# Reshaping a nanobody against a hemipteran peptidylprolyl isomerase

The surface this nanobody covered was built from strands and loops of a peptidylprolyl isomerase from Hemiptera, possibly one domain of a larger protein. It offered a cluster of aromatic and aliphatic side chains, an aspartate, and a loop containing serine, proline and asparagine.

Target sequence: MIQVCKLLYHDRIKSNWFNIINYTKKSFHFKSCEFKDFKTTNNIASSKKKTLEGGVIIQDLKVGIGAMAKNGKQVSVYYTGYLKGSNKIFDSITQSNGFQFKLGRGEVIKGWDVGVVGMKVGGKRIITCPPDSAYGSKGSPPNIPPNSTLIFDIEMIGIK

Starting nanobody: EVKLVESGGGLVQPGGSLRLSCAASGSISNFLRMGWYRQTPGKQRDLVADIGHGGMTNYGDSVKGRFTISRDNTKNTVYLQMNSLKPEDTAVYYCYGLTFAGKEYWGQGTQVTVSS

Predicted starting complex, target first:
Amino acid sequence: MIQVCKLLYHDRIKSNWFNIINYTKKSFHFKSCEFKDFKTTNNIASSKKKTLEGGVIIQDLKVGIGAMAKNGKQVSVYYTGYLKGSNKIFDSITQSNGFQFKLGRGEVIKGWDVGVVGMKVGGKRIITCPPDSAYGSKGSPPNIPPNSTLIFDIEMIGIK
Amino acid sequence: EVKLVESGGGLVQPGGSLRLSCAASGSISNFLRMGWYRQTPGKQRDLVADIGHGGMTNYGDSVKGRFTISRDNTKNTVYLQMNSLKPEDTAVYYCYGLTFAGKEYWGQGTQVTVSS
């Protein structure tokens, strides 16, 4: 009898950066559990980071379902934005209708127009935007210093 | 074309209150941050308060506890309630907006004078 034990996925959304990484919970070997309990969802081996145009880096934490966000679509997202390094949050919307914009049309920083492409509803992605794909050498002091790299936790909540 | 239009400035006695409003004209609905800076003659503009699209606020140290910023995203309007005004609050107050695309807009400024 082969048991499969699954690492319990303990989802702590914001803390999950570290959770995803930490967990190599030991790859579980034999037994695999029938009692099955599935237990530990394997640590979440972090998904690979991908580097896109403009130096934008994406990392999917959760893949959504359904159609993909493509240039020209109207999308709705939850987001939290913070400064790389200090991790100070400069803005966040995580409730209600979120923030809506038309993808690929320059309504947002380049890092978003590049980095949101391919997400599906329910997906969660981290998007790292170097200054040239964000607010550049000017920034927007005091909240966004000059030459800031920004990190965004993005959740896709709607695609039309 | 987008313009920021301030209102609500004026003359007030120490200890008094004023409420500033700033509305974006045009079709912009996507300011990442809106807020207020002030400038006295011979000095640089200083942050008074700003507020993000999601409601996160920042205040200059000299106004914390006395000023309150708020925002109506459906109208692209930001408000500054100024209580317990002091002569040191006398300045030109400029509305400020940063779009999600990184473009900055400034209003023409409105004078606030606190004097007995």

All structures and binding effects here were computed rather than measured, and could be mistaken. Residues are numbered sequentially along each chain, not by an antibody scheme. Every mutation was made in the binder, on the running best, and judged against it.

## CDR2 and CDR1 around the target's Asp91

The first trial was p.Gly54Ala, in CDR2, where the glycine backbone had hydrogen-bonded to the target's Asp91. Under this mutation, predicted affinity moved sharply downward. No reliable bound model emerged. Glycine allows backbone angles and close approaches that other residues do not, so even a methyl group may have been too much.

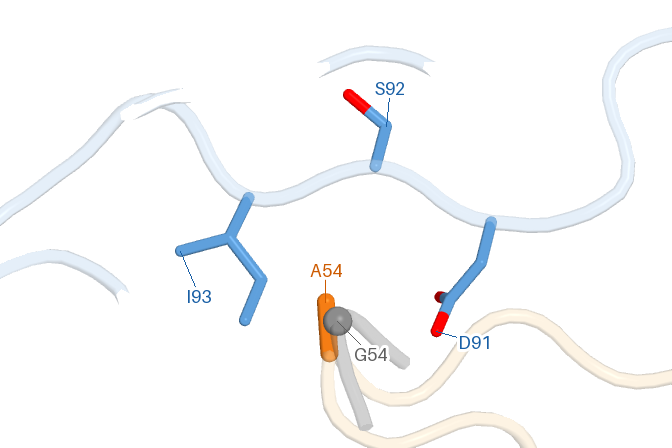
The p.Gly54Ala site beside target Asp91, Ser92 and Ile93, with the old side chain in gray, the new in orange and target residues in blue, as in all close-ups. Throughout, dashed lines are the polar contacts of just the one model drawn; a bond that most other predictions lack is treated as absent in the text.

Next, p.Leu32Phe/p.Gly54Met changed the same glycine along with a CDR1 leucine that had rested against the target's Asp91 and Tyr135. What the pair produced was much weaker predicted binding. The binder could not be placed with confidence. Losing the glycine might have been enough, leaving the phenylalanine's effect unknown.

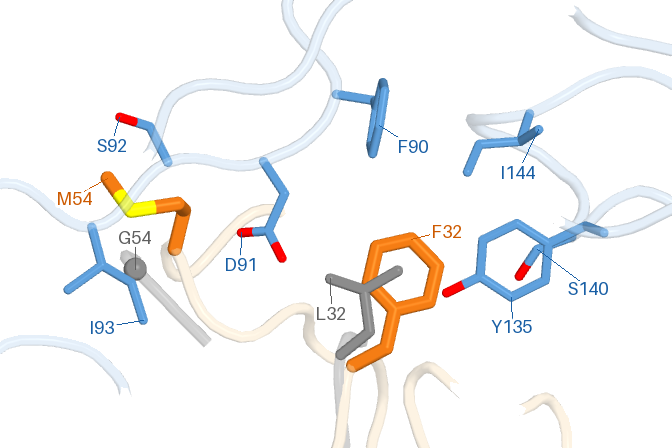
The p.Leu32Phe/p.Gly54Met sites with target Phe90, Asp91, Ser92, Ile93 and Tyr135.

## CDR3 and the hydrophobic cluster

The trial of p.Leu98Phe/p.Phe100Ile altered CDR3. Leu98 had lain against the target's Tyr135 and Ser140. Phe100 had nestled among target Tyr79, Phe99 and Val108, its backbone hydrogen-bonding to Tyr135 and to the backbone of Ile109. The computed verdict was a loss. The pose was uncertain; a branched isoleucine may have filled the ring's place poorly, but neither change was tested alone.

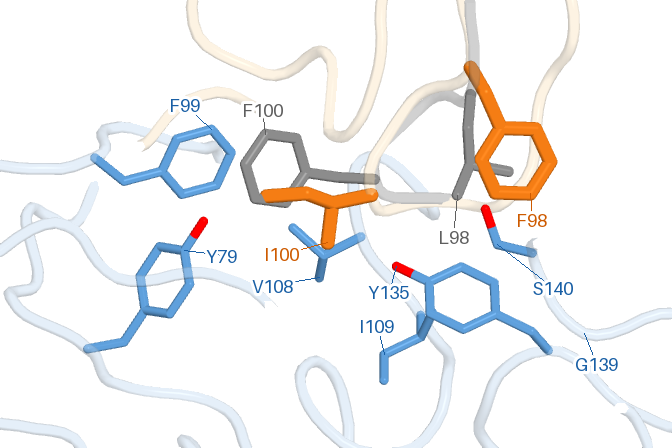
The p.Leu98Phe/p.Phe100Ile sites with target Tyr79, Phe99, Val108, Tyr135 and Ser140.

In p.Arg33Val/p.Ala101Met, the CDR1 arginine had hydrogen-bonded to the backbone of target Phe90 and touched Asn143, while the CDR3 alanine had packed against target Val108. Modelled affinity moved downward, and no dependable pose was found. Valine could not supply the arginine's hydrogen bond, and methionine may have crowded the alanine's site. Either could have contributed.

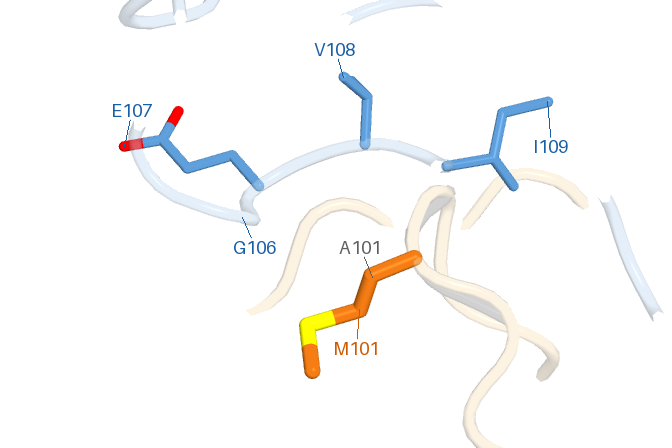
The p.Ala101Met site with target Gly106, Glu107, Val108 and Ile109.

The single mutation p.Ala101Thr again replaced the methyl group lying against the target's Val108. It produced far weaker predicted binding, with no trustworthy complex to inspect. Since threonine and methionine are both larger than alanine, a shortage of room was a plausible explanation.

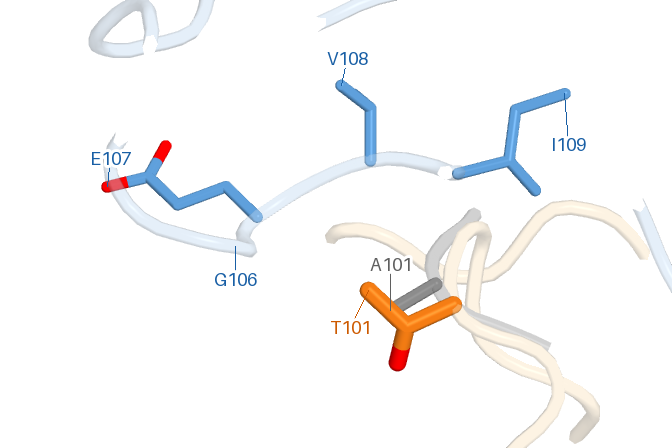
The p.Ala101Thr site with target Gly106, Glu107, Val108 and Ile109.

The pair p.Leu32Phe/p.Phe100Leu moved in opposite directions, adding a ring where leucine had met target Asp91 and Tyr135 and removing the ring from the hydrophobic cluster. The predicted verdict was a heavy loss. The binding mode was unresolved. As in the earlier trial at position 100, leucine may have been a poor stand-in for a flat aromatic, though the changes could not be separated.

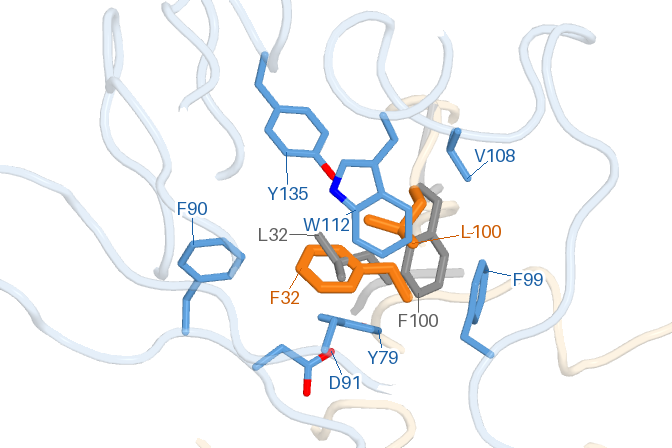
The p.Leu32Phe/p.Phe100Leu sites with target Tyr79, Asp91, Phe99, Val108 and Tyr135.

With p.Phe100Tyr, a hydroxyl was added to the ring that sat among target Tyr79, Phe99 and Val108. Predicted affinity moved sharply upward, and this design became the running best. Tyrosine kept the packing and backbone hydrogen bonds and added a hydrogen bond to the target's Tyr79. The likely lesson was that a largely hydrophobic site can reward a polar group if a partner is within reach.

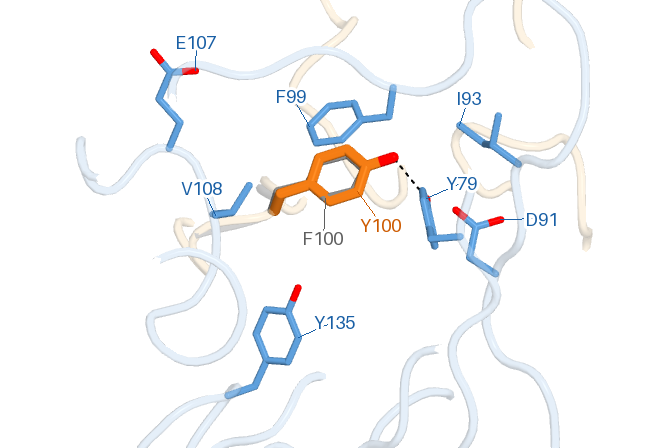
The p.Phe100Tyr site with target Tyr79, Phe99, Val108 and Tyr135.

The following trial, p.Asn58Ser/p.Tyr100Asn, replaced that tyrosine and a CDR2 asparagine that had hydrogen-bonded to the target's Asn143. The result was much weaker modelled binding, without a credible pose. Asparagine can form hydrogen bonds but lacks tyrosine's reach and flat surface, so it probably left the cluster underfilled. The serine's share was unknown.

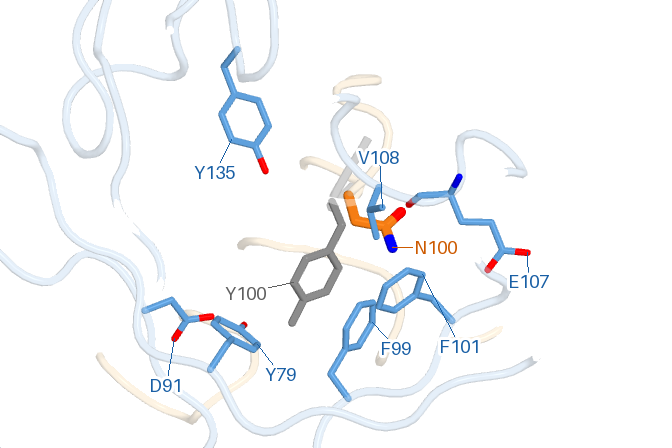
The p.Tyr100Asn site, with the variant laid onto the earlier design's pose, among target Tyr79, Phe99, Val108 and Tyr135.

## The polar edge at the target's Tyr135 and Ser140

In p.Leu32Arg/p.Leu98Gln, both leucines gave way to polar residues. Leu32 had packed against target Asp91 and Tyr135, while Leu98 only grazed Ser140 in the running best. The computed verdict was a gain, and both mutations were carried forward.

Arg32 still lay against the target's Asp91, but now formed a salt bridge with it and hydrogen bonds to Tyr135 and Ser140. Gln98 also hydrogen-bonded to target Ser140. Elsewhere, binder Met56 picked up target Phe90, and binder Asn58 picked up Pro142. Binder Arg33 lost its contacts with Phe90 and Asn143, and binder Tyr37 lost a hydrogen bond to the backbone of Pro141. Supplying partners for the target's polar groups apparently outweighed these losses, though the credit belonged to the pair.

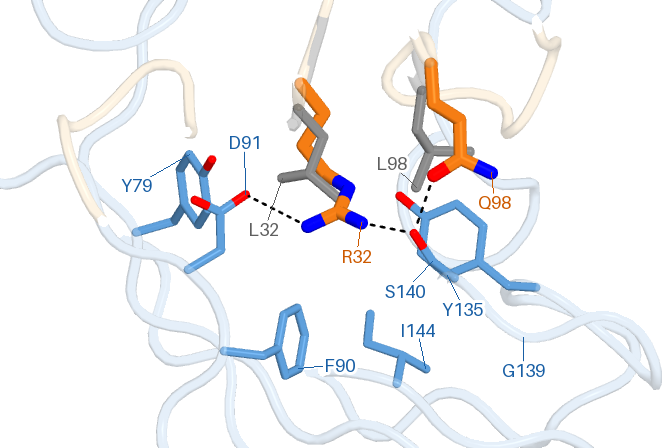
The p.Leu32Arg/p.Leu98Gln sites with target Asp91, Tyr135 and Ser140.

Then p.Gln98Asp replaced the glutamine hydrogen-bonded to target Ser140. Predicted affinity moved downward. Aspartate kept a hydrogen bond to the same serine, so the contacts did not explain the drop. A shorter, charged side chain may have paid more to shed its water.

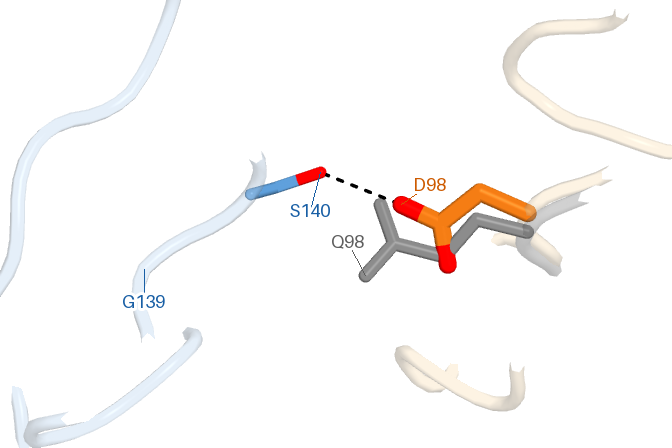
The p.Gln98Asp site with target Gly139 and Ser140.

## Contacts with the target's Ile93, Phe99 and Asn143

The mutation p.His53Met changed a CDR2 histidine resting on target Ile93 and Phe99. It produced essentially unaltered predicted binding, and histidine was retained. Methionine covered the same residues, suggesting that this position needed enough surface to span them more than any particular chemistry.

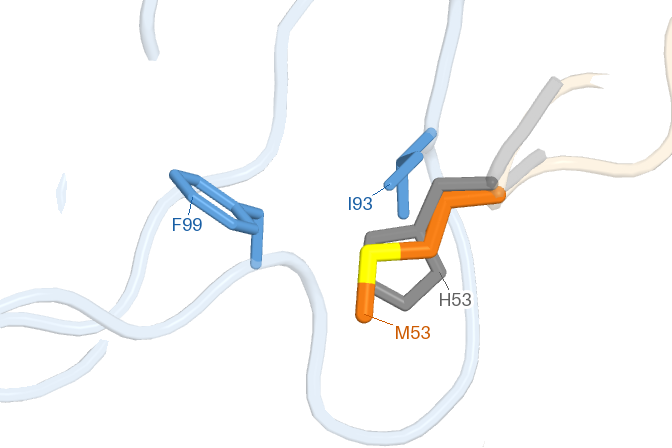
The p.His53Met site with target Ile93 and Phe99.

In p.His53Asn/p.Tyr100Leu, that histidine was replaced together with the tyrosine that filled the cluster and hydrogen-bonded to target Tyr79. The modelled verdict was a large loss. Asn53 reached the target's Ile93 but no longer Phe99. Leu100 kept the hydrophobic neighbours and also touched target Ile109 and Trp112, yet lost the hydrogen bonds to Tyr79 and the Ile109 backbone. Extra nonpolar contact seemingly could not repay what the two changes gave up.

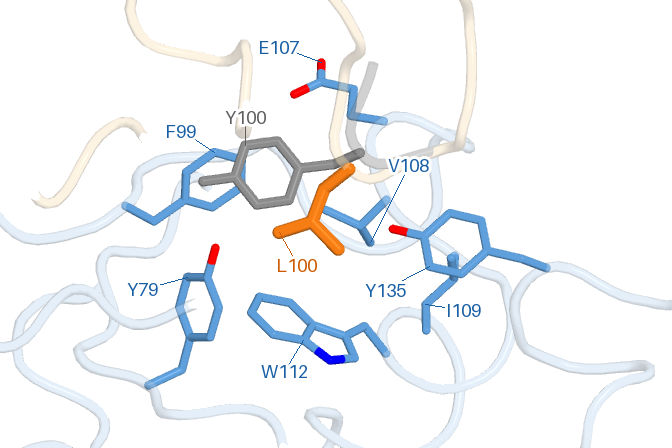
The p.Tyr100Leu site with target Tyr79, Phe99, Val108, Ile109 and Trp112.

The trial of p.Arg32Trp/p.Asn58Thr replaced the arginine paired with target Asp91, Tyr135 and Ser140, and the asparagine that touched target Pro142 and hydrogen-bonded to Asn143. Predicted affinity scarcely moved, and the running best stood.

Trp32 gave up the salt bridge and the Ser140 hydrogen bond, kept the bond to Tyr135, and packed broadly on target Phe90, Asp91, Tyr135, Ser140, Asn143 and Ile144. Thr58 held Asn143 but released Pro142. Binder Arg33 now touched and hydrogen-bonded to Asn143, while binder Met56 left Phe90. Wider packing may have offset the lost polar contacts. Position 32 evidently had room for a large ring, so bulk alone was unlikely to explain the earlier phenylalanine trials.

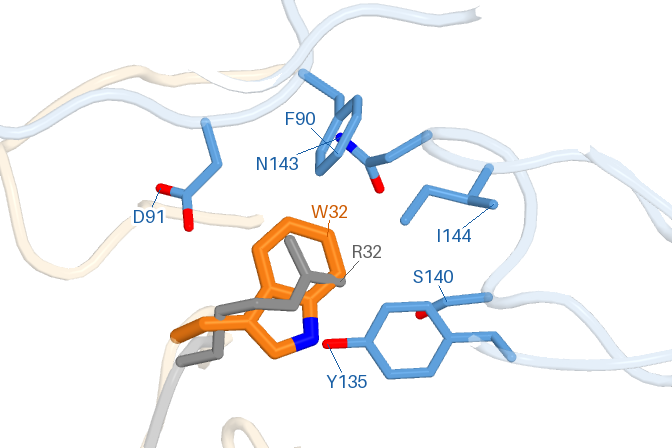
The p.Arg32Trp site with target Phe90, Asp91, Tyr135, Ser140, Asn143 and Ile144.

## The CDR2 glycines

With p.Gly54Leu, a hydrophobic side chain replaced a glycine that by now only brushed the target's Ser92 and Ile93. It produced far weaker predicted binding and no convincing bound structure. Light contact evidently did not mean free space: the glycine may have been needed for the loop's shape.

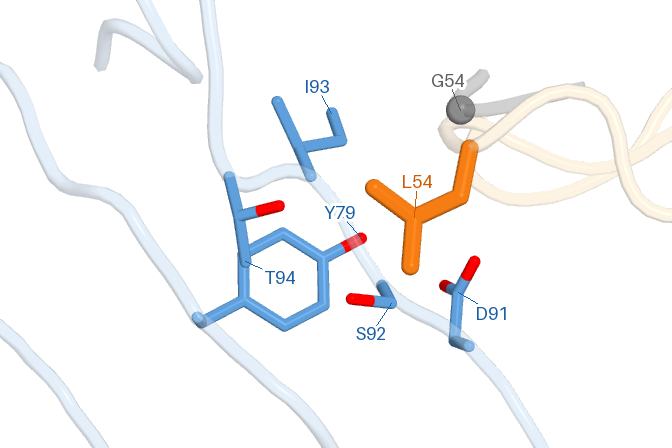
The p.Gly54Leu site, with the variant laid onto the earlier design's pose, near target Asp91, Ser92 and Ile93.

The mutation p.Gly54Asp placed an acid at the same spot beside target Ser92 and Ile93. The computed verdict was a steep loss, and the pose was again uncertain. Repulsion from the target's Asp91 was possible, but alanine, methionine and leucine had also fared badly. The simpler inference was that this position had little tolerance for any side chain.

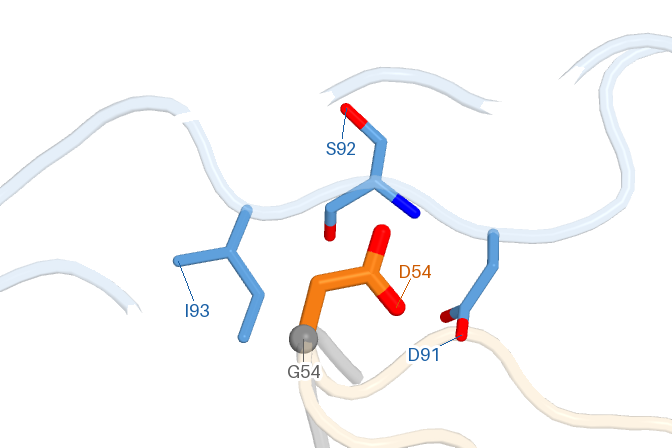
The p.Gly54Asp site, with the variant laid onto the earlier design's pose, near target Asp91, Ser92 and Ile93.

In p.Gly52Leu, the residue replaced was a nearby glycine with no consistent target contact. Predicted affinity moved upward, and the mutation was kept. Leu52 packed against the target's Asp91. Binder Met56 let go of Ile89 and Asp91, and binder Arg33 gained a hydrogen bond to the backbone of target Pro141. The leucine probably filled available space beside the aspartate, showing how differently two glycines in one loop can behave.

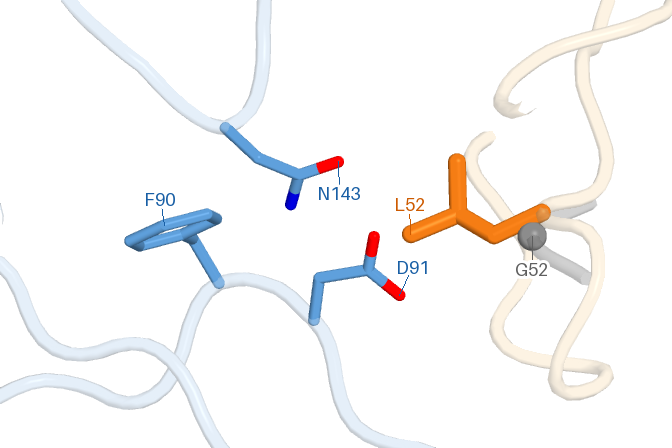
The p.Gly52Leu site with target Phe90, Asp91 and Asn143.

## The interface as a whole

The best design overall carried p.Leu32Arg/p.Gly52Leu/p.Leu98Gln/p.Phe100Tyr. It was predicted to bind far better than the starting nanobody, with a confidently modelled interface.

Final nanobody: EVKLVESGGGLVQPGGSLRLSCAASGSISNFRRMGWYRQTPGKQRDLVADILHGGMTNYGDSVKGRFTISRDNTKNTVYLQMNSLKPEDTAVYYCYGQTYAGKEYWGQGTQVTVSS

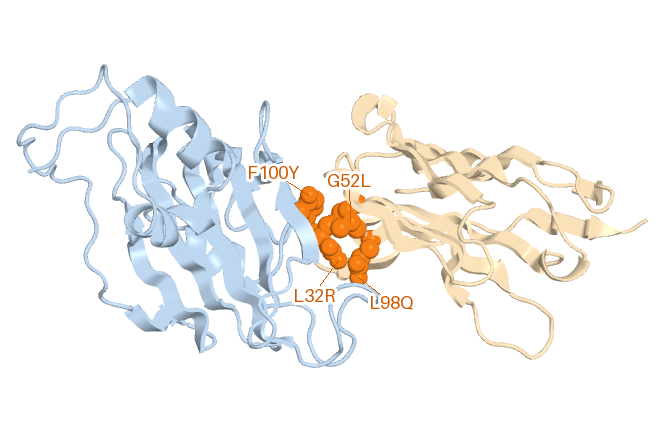
The whole final complex, with the target pale blue, the binder pale orange and the side chains that differ from the start as orange spheres.

The predictions favored a tyrosine at binder position 100, packed among target Tyr79, Phe99 and Val108, hydrogen-bonded to Tyr79 and held through its backbone to Ile109 and Tyr135. Beside it they favored the small Ala101, which touched target Val108 and formed a backbone hydrogen bond with Glu107.

Along the polar edge, they favored Arg32 facing target Asp91, Tyr135 and Ser140, together with neutral Gln98 on Ser140. Tryptophan at 32 was a comparable alternative when accompanied by Thr58. In CDR2, they favored leucine at 52 against target Asp91, histidine or methionine at 53 spanning Ile93 and Phe99, and glycine at 54. Binder Arg33, Leu47 and Asn58 held the target's Pro141 to Asn143 loop, while binder Met56 rested on Phe90.

The predictions argued against any side chain at binder position 54, a larger residue at 101 and aspartate at 98. They also disfavored every design lacking an aromatic ring at 100, although each of those carried a second mutation.